Client: The target is DNA gyrase from Eubacteriales: MSITEETRREGHAAVDKAKRQAMILGCLHGRQMTARQIAYELGFSDLNAVKPRLTELRKAGRVKAVGKQKDPLTGVSVAVYEVVERCWKTVT

My starting antibody Fv, numbered sequentially along each chain, is: VH: QITLKESGPTLVKPTQTLTLTCTVSGFSVEFRRVHWIRQPPGKALEWLGVIYGAGIKKYNAAFMSRLTITKDNSKNQVVLTMNNMDPVDTATYYCARRSFPSPGFKYWGQGTLVTVSS VL: DIQMTQSPSSLSASVGDRVTITCKASQDISKYLAWYQQKPGKAPKLLIYDASSRATGVPDRFSGSGYGTDFTFTISSLQPEDIATYFCQQGYGGSDTFGQGTKLEIK

Predicted complex (target, then binder):
């Protein structure tokens, strides 16, 4: 595998992450949601499509945890997220 | 103001393909799922399927062999395509959106009656 | 698929009467049941979600209760404008399903 092929694959992965992050931010606009609720709204069956992106967005200060609620599938208390307002553009 | 509006033909001949367009405003189909639901005259509502914000689709098993749902994020439109129409498919067709966080449908289009006959 | 069995299929009552409609789910659907009103030629209107919560702007004479498989919808004092067909709907399973409806007529 050439350095050029590795760089191209890394570029595609970074674009995919950024797109997924934008979808999550748009999904959260004006709402407070758990990772499962976000996944359900976007159509992902695996929380791994959402949770790593939420971690990245939280570290970047783009989202914050504002509470907990019981996940109806697992019974486990999970974080509820919302967008940090000054990072948000108008999306409906 | 969240609105949904169905458009397309109102008369289709048996075996033809139905194409309906749902144009939405007040939200983006890029981030919100949109459902298609139909109601034969005098009968119960039937859920047809959904397209999610990420473009993933889910169909009612009874219709999945001839049903396709697509969308165009830039036009804020969702499209229903149903092949091999039959007179039993005569119904009012709705696009709809759930109320968050409930699975109930708060927002409905006005509906369009599609008649399938010779 | 989760079947929703609604009863009765039709009902005639007088203004001021208490009206009760039931839905039974073929599987446990927790609280994830909605009730709709539909008038002729109109799209359904959501009245009750999560079994017992009224949607915004819905009069308090409309109420719902239940959990699991057995659900009840009540109009505490029937009004003339309540002539309609009423449906339940589950949104718990992989496919949404609706009850057959109850046609409510006023004497």
């Amino acid at each position: 595998m050439s350095i050029t092929e590795e760089t191209r694959r890394e570029g595609h992965a970074a674009v995919d992450k950024a797109k997924r992050q934008a979808m999550i931010l748009g999904c959260l606009h004006g709402r407070q949601m758990t990772a499962r609720q976000i996944a359900y709204e976007l159509g992902f069956s695996d929380l791994n499509a959402v949770k790593p992106r939420l971690t990245e967005l939280r570290k970047a200060g783009r989202v914050k945890a504002v509470g907990k609620q019981k996940d109806p599938l697992t019974g486990v208390s999970v974080a509820v997220y919302e967008v940090v307002e000054r990072c948000w553009k108008t999306v409906t | 103001q969240i609105t949904l509006k169905e458009s397309g033909p109102t008369l289709v001949k048996p075996t033809q393909t139905l194409t309906l367009t749902c144009t939405v405003s007040g939200f983006s189909v890029e981030f919100r799922r949109v459902h298609w639901i139909r109601q034969p005259p005098g009968k119960a509502l039937e859920w047809l399927g959904v397209i999610y914000g990420a473009g993933i689709k889910k169909y009612n098993a009874a219709f999945m062999s001839r049903l396709t749902i697509t969308k165009d994020n830039s036009k804020n439109q969702v499209v229903l395509t149903m092949n091999n129409m039959d007179p039993v498919d005569t119904a009012t067709y709705y696009c709809a959106r759930r109320s968050f966080p409930s699975p109930g449908f708060k927002y409905w289009g006005q509906g369009t009656l599609v008649t399938v006959s010779s | 698929d989760i079947q929703m069995t609604q009863s009765p299929s039709s009902l005639s009552a007088s203004v001021g009467d208490r009206v009760t409609i039931t839905c039974k789910a073929s599987q446990d659907i927790s609280k994830y049941l909605a009730w709709y009103q539909q008038k002729p030629g109109k799209a359904p209107k959501l009245l009750i979600y999560d079994a017992s919560s009224r949607a915004t702007g819905v009069p308090d004479r409309f109420s719902g209760s239940g959990y699991g498989t057995d659900f009840t919808f009540t109009i505490s004092s029937l009004q003339p404008e309540d002539i309609a067909t009423y449906f339940c709907q589950q949104g718990y399973g992989g496919s949404d399903t609706f009850g057959q409806g109850t046609k409510l007529e006023i004497k």

Consultant: All structures and binding changes discussed here are computed predictions, unconfirmed by measurement.

Client: Light Gly91 only grazes target Tyr40. Could you tell me whether light G91L tends to improve or spoil binding?

Consultant: It tends to spoil predicted binding. No reliable pose emerges; perhaps the loop needs glycine's small size or flexibility.

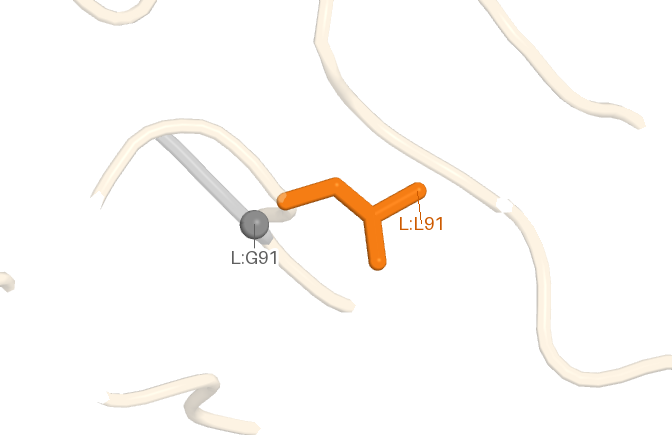
Light G91L overlaid on the earlier pose, with no target residue near enough to draw; close-ups show old side chains gray, new ones orange and target residues blue. Each close-up shows one of several predicted models, with close polar atoms joined by dashes; a bond that most other predictions lack is treated as absent in the text.

Client: Heavy Phe31 rests against target Met23 and Gly26. Would heavy F31L disrupt binding?

Consultant: Yes, predicted binding suffers, and the placement is uncertain. A flat ring probably covers the helix surface at that glycine better than branched leucine.

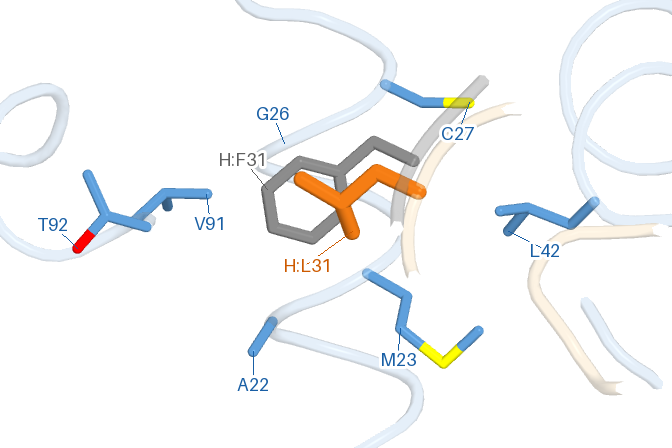
Heavy F31L with target Met23, Gly26 and Cys27.

Client: Heavy Arg32 hydrogen-bonds to target Cys27's backbone and touches target Arg31 despite their like charges. What is the expected effect of heavy R32K?

Consultant: It is expected to diminish binding, with no dependable pose. Lysine keeps the charge, so arginine's reach and hydrogen-bonding geometry may be what matters.

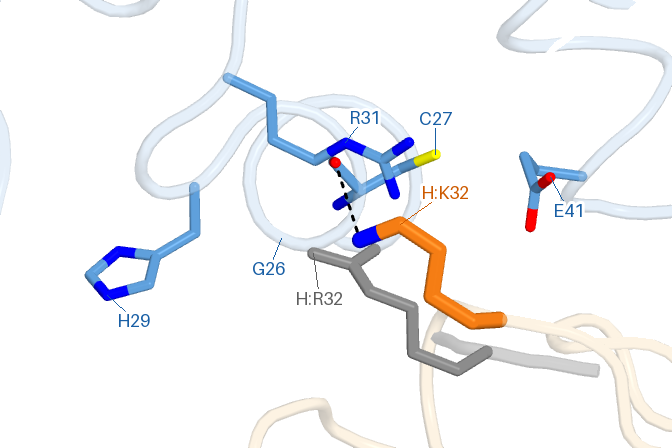
Heavy R32K with target Cys27, His29 and Arg31.

Client: Heavy Arg33 bonds to target Tyr40's backbone and forms a salt bridge with target Glu41. Does replacing it and the helix-facing phenylalanine, in heavy F31I+R33K, improve or spoil binding?

Consultant: It tends to spoil modelled binding. The contacts are unresolved. Losing the ring may contribute, but the substitutions cannot be separated.

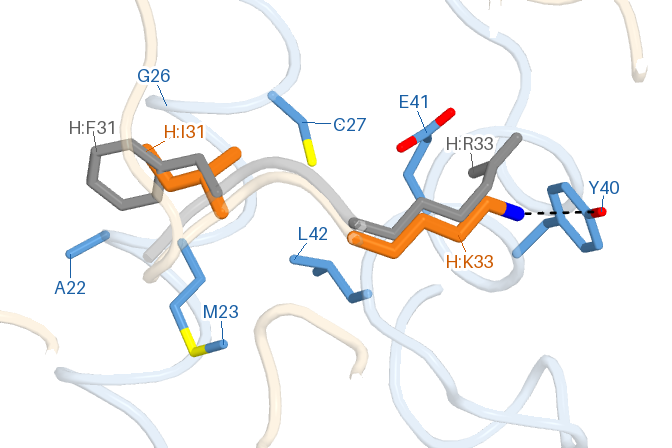
Heavy F31I+R33K with target Met23, Gly26, Tyr40 and Glu41.

Client: Would heavy F31T+R32L, replacing the residues against target Met23, Gly26 and Cys27, disrupt binding?

Consultant: Yes, binding is predicted to weaken, and no clear pose forms. Threonine covers less surface and leucine's side chain cannot hydrogen-bond; either could matter.

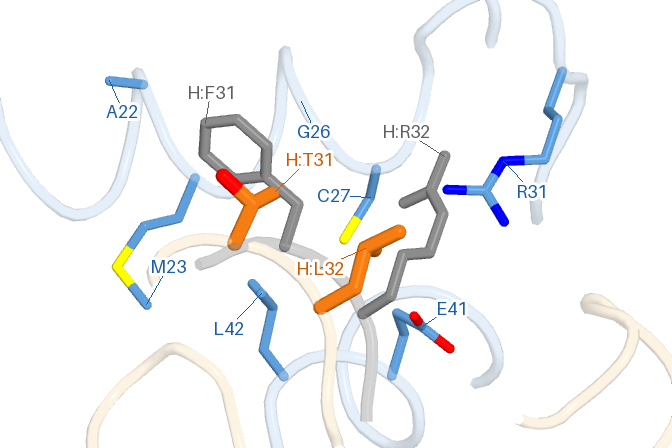
Heavy F31T+R32L with target Met23, Gly26, Cys27 and Arg31.

Client: Heavy Tyr52 lies against target Tyr40, Leu42 and Gly43. What should I expect from changing it and both backbone-binding arginines, in heavy R32S+R33K+Y52N?

Consultant: Diminished binding is expected. Shorter side chains may fall short of their partners, though there is no trustworthy pose to check. The starting design remains the current lead.

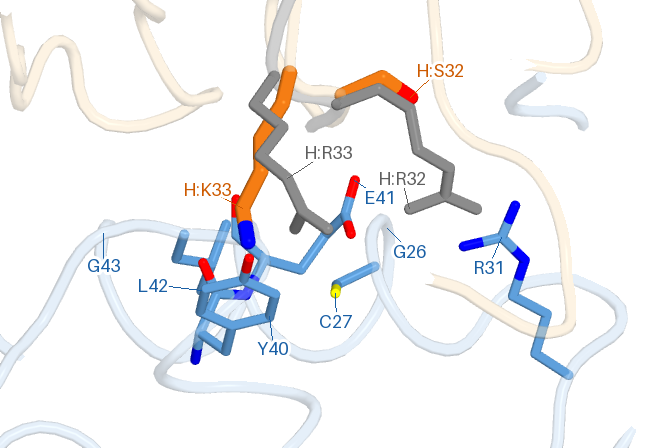
Heavy R32S+R33K overlaid on the earlier pose, with target Cys27, Arg31, Tyr40 and Glu41.

Client: Heavy Ala54, in CDR-H2, touches target Phe44 and bonds backbone to backbone with target Leu42. Does heavy A54T improve or spoil binding?

Consultant: It greatly improves predicted binding and becomes the current lead. Threonine bonds to that same backbone and nestles against both residues, while heavy Arg32 gains a bond to target His29's backbone. Threonine's extra methyl and hydroxyl probably suit this patch of hydrophobic side chains and exposed backbone, although some packing on target Tyr40 is lost.

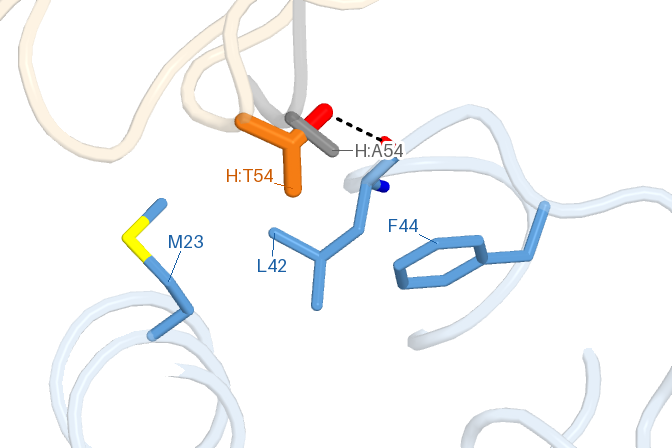
Heavy A54T with target Met23, Leu42 and Phe44.

Client: Heavy Ser99, in CDR-H3, has no lasting target contact. Would heavy S99D disrupt binding?

Consultant: Yes, computed binding falls below the current lead's. Aspartate finds no steady partner either, so the contacts do not explain it.

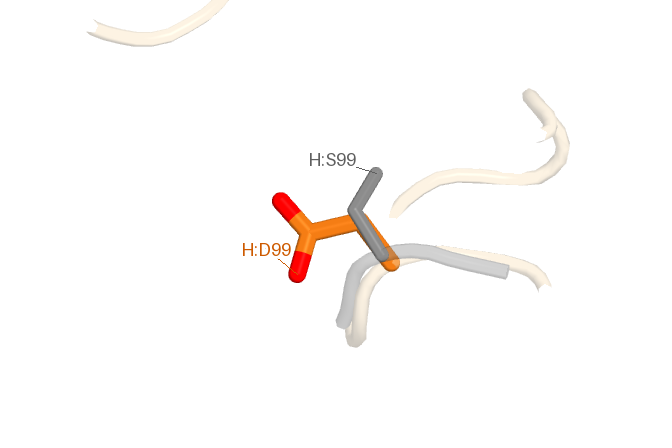
Heavy S99D, with no target residue near enough to draw.

Client: Heavy Phe100 touches target Arg31, Met33 and Gln37, heavy Arg33 pairs with target Glu41, and heavy Ser102 has no stable partner. What is the expected effect of heavy R33Q+F100L+S102N?

Consultant: It is expected to diminish binding sharply, leaving no credible pose. Giving up a salt bridge and aromatic packing together may be too costly here.

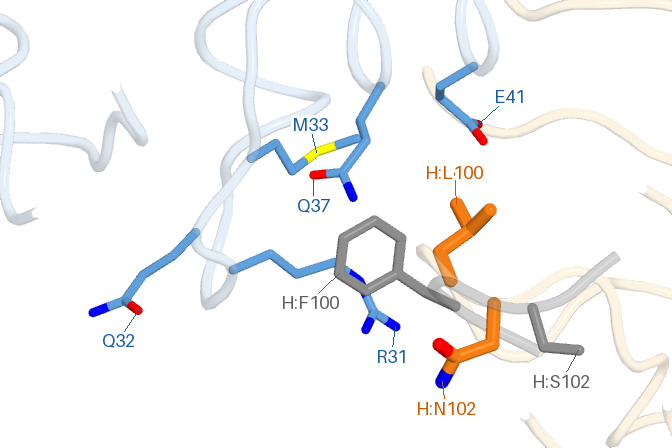
Heavy F100L+S102N with target Arg31, Met33, Gln37 and Glu41.

Client: Heavy Arg33, Tyr52 and Ile56 line the target from Tyr40 to Phe44. Does heavy R33E+Y52K+I56V improve or spoil binding?

Consultant: It badly spoils predicted binding, and the pose is undetermined. Glutamate may repel target Glu41, and the other substitutions may reduce packing.

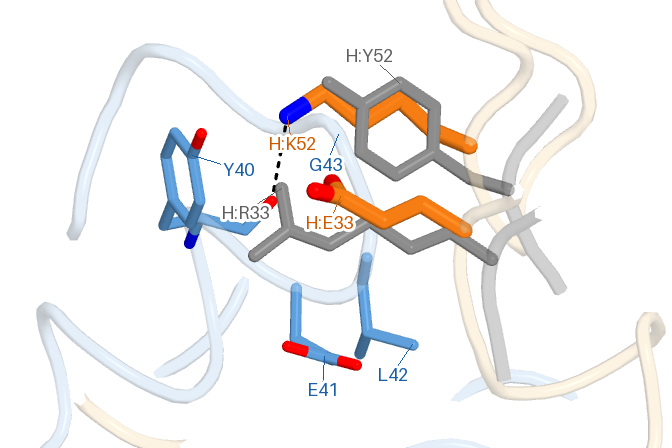
Heavy R33E+Y52K with target Tyr40, Glu41, Leu42 and Gly43.

Client: Would heavy F100L alone, removing the ring against target Arg31, Met33 and Gln37, disrupt binding?

Consultant: Yes, modelled binding weakens. Leucine contacts target Arg31 and Glu41 but leaves Met33 and Gln37. Heavy Pro101 picks up the latter, apparently without making up the loss.

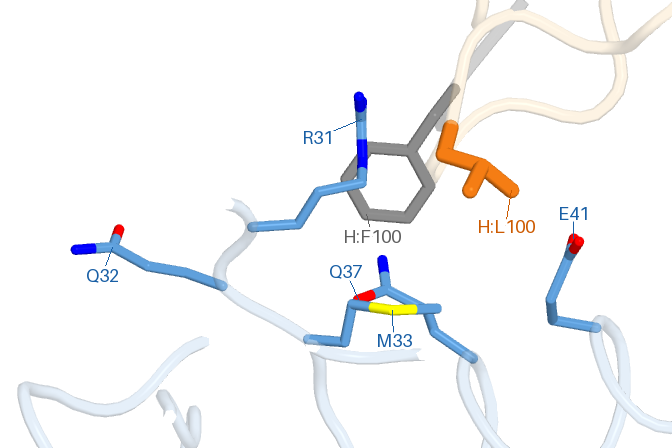
Heavy F100L with target Arg31, Met33, Gln37 and Glu41.

Client: Heavy Arg98 and Ser102 make no persistent target contacts. What should I expect from changing them alongside that ring, in heavy R98P+F100L+S102N?

Consultant: Enhanced binding is expected, making this the current lead. Neither heavy Pro98 nor Asn102 steadily engages the target, but heavy Pro101 now meets target Met33 and Gln37, and light Lys31 reaches target Pro72. Since leucine alone hurts, one or both companions presumably help, perhaps by reshaping the loop.

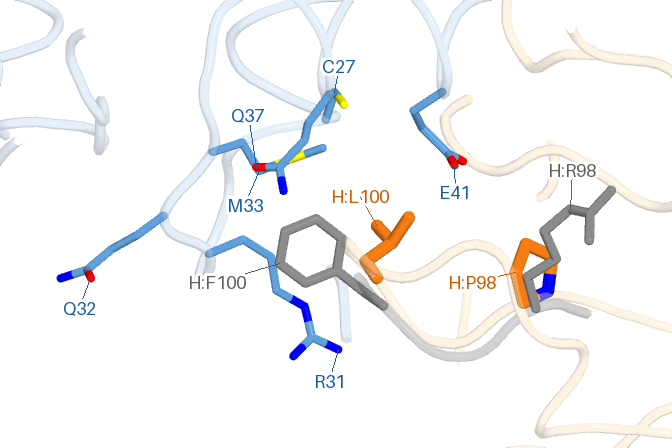
Heavy R98P+F100L with target Arg31, Met33, Gln37 and Glu41.

Client: Heavy Phe27 has no regular contact, heavy Arg32 holds target Cys27, and heavy Tyr52 covers target Glu41 through Gly43. Does heavy F27H+R32M+Y52L improve or spoil binding?

Consultant: It severely spoils predicted binding. Histidine bonds to target His29's backbone, but the pose moves, methionine loses arginine's backbone bond, and leucine keeps only target Gly43. The salt bridge to target Glu41 also disappears. These losses probably outweigh the new contacts.

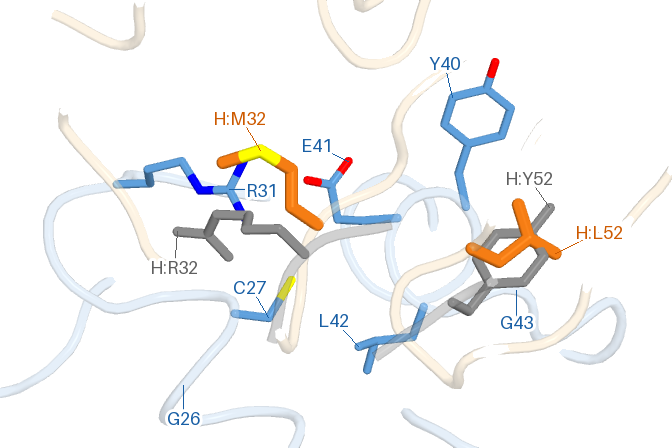
Heavy R32M+Y52L with target Cys27, Glu41, Leu42 and Gly43.

Client: Neither heavy Ser99 nor Pro103 consistently touches the target. Would heavy S99D+P103R disrupt binding?

Consultant: No, it enhances predicted binding and becomes the current lead. Aspartate now forms a salt bridge with target Arg31, although the new arginine brings like charge nearby. Heavy Leu100 gains target Met33, and heavy Pro101 gains target Tyr40 and Glu41. Because S99D alone hurts an earlier lead, any benefit from it probably depends on the altered loop.

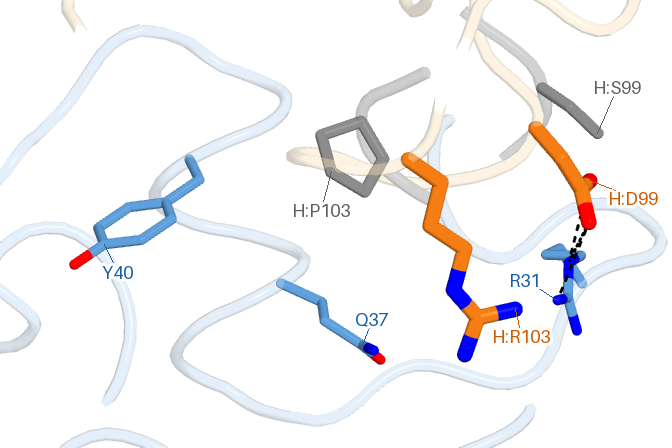
Heavy S99D+P103R with target Arg31, Gln37 and Tyr40.

Client: Heavy Phe31 covers target Met23 and Gly26, while heavy Leu100 meets target Arg31, Met33 and Gln37. What is the expected effect of heavy F31S+L100D?

Consultant: It is expected to diminish binding greatly, with no settled pose. Small polar side chains likely sacrifice hydrophobic packing, though neither substitution's share is known.

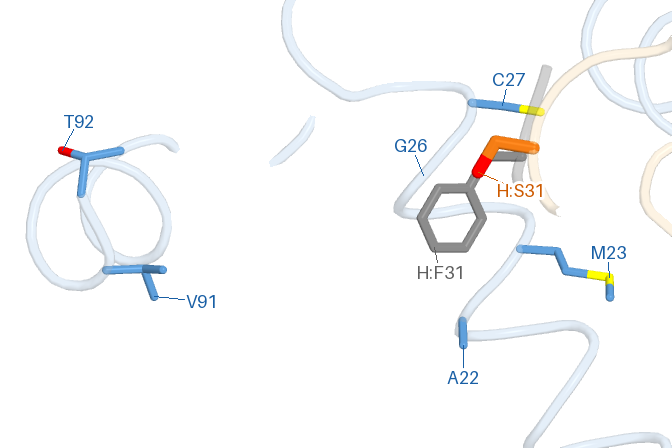
Heavy F31S with target Met23, Gly26 and Cys27.

Client: Heavy Arg33 still bonds to target Tyr40's backbone and pairs with target Glu41. Does heavy R33Q improve or spoil binding?

Consultant: It tends to improve predicted binding and is kept. Glutamine preserves the backbone bond and trades the salt bridge for a hydrogen bond. Light Ser30 gains a bond to target Pro72's backbone, and light Tyr32 meets target Leu73. Hydrogen bonding seems sufficient here, so the poor showing of R33Q+F100L+S102N may reflect its different CDR-H3.

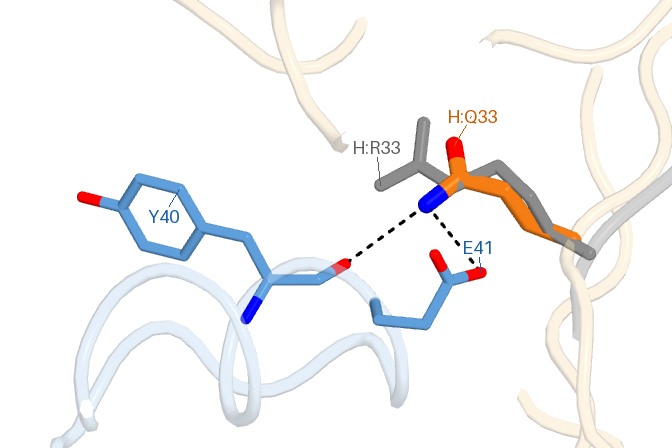
Heavy R33Q with target Tyr40 and Glu41.

Client: Which design comes out best overall?

Consultant: Heavy R33Q+A54T+R98P+S99D+F100L+S102N+P103R, with the light chain unchanged, has a confidently modelled interface and is predicted to bind far better than the start: VH: QITLKESGPTLVKPTQTLTLTCTVSGFSVEFRQVHWIRQPPGKALEWLGVIYGTGIKKYNAAFMSRLTITKDNSKNQVVLTMNNMDPVDTATYYCARPDLPNRGFKYWGQGTLVTVSS VL: DIQMTQSPSSLSASVGDRVTITCKASQDISKYLAWYQQKPGKAPKLLIYDASSRATGVPDRFSGSGYGTDFTFTISSLQPEDIATYFCQQGYGGSDTFGQGTKLEIK

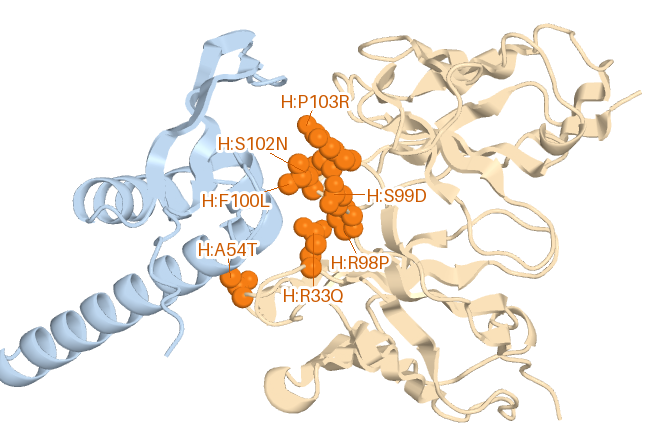
The whole final complex, with the target pale blue, the binder pale orange and side chains that differ from the start as orange spheres.

Client: What does this target want from a binder?

Consultant: The predictions favor an aromatic ring at heavy 31 against target Met23 and Gly26, and arginine at heavy 32 to reach the nearby backbone. In the final setting, heavy 33 suits a neutral hydrogen-bonding glutamine beside target Tyr40 and Glu41. Threonine at heavy 54, against target Leu42 and Phe44, gives the clearest single gain. Heavy Tyr52 and Ile56 flank it, though no variant isolates either.

In CDR-H3, they favor a combination: nonpolar heavy Leu100 and Pro101 over target Met33 and its neighbors, and heavy Asp99 beside target Arg31, ultimately through a backbone hydrogen bond. The light chain adds contacts at target Pro72 and Leu73.

They disfavor smaller side chains at heavy 31, replacing heavy Arg32 even with lysine, leucine at light 91, and heavy S99D or F100L without the accompanying loop substitutions. Acidic residues at heavy 33 or 100 also look risky, though that evidence comes only from combined substitutions.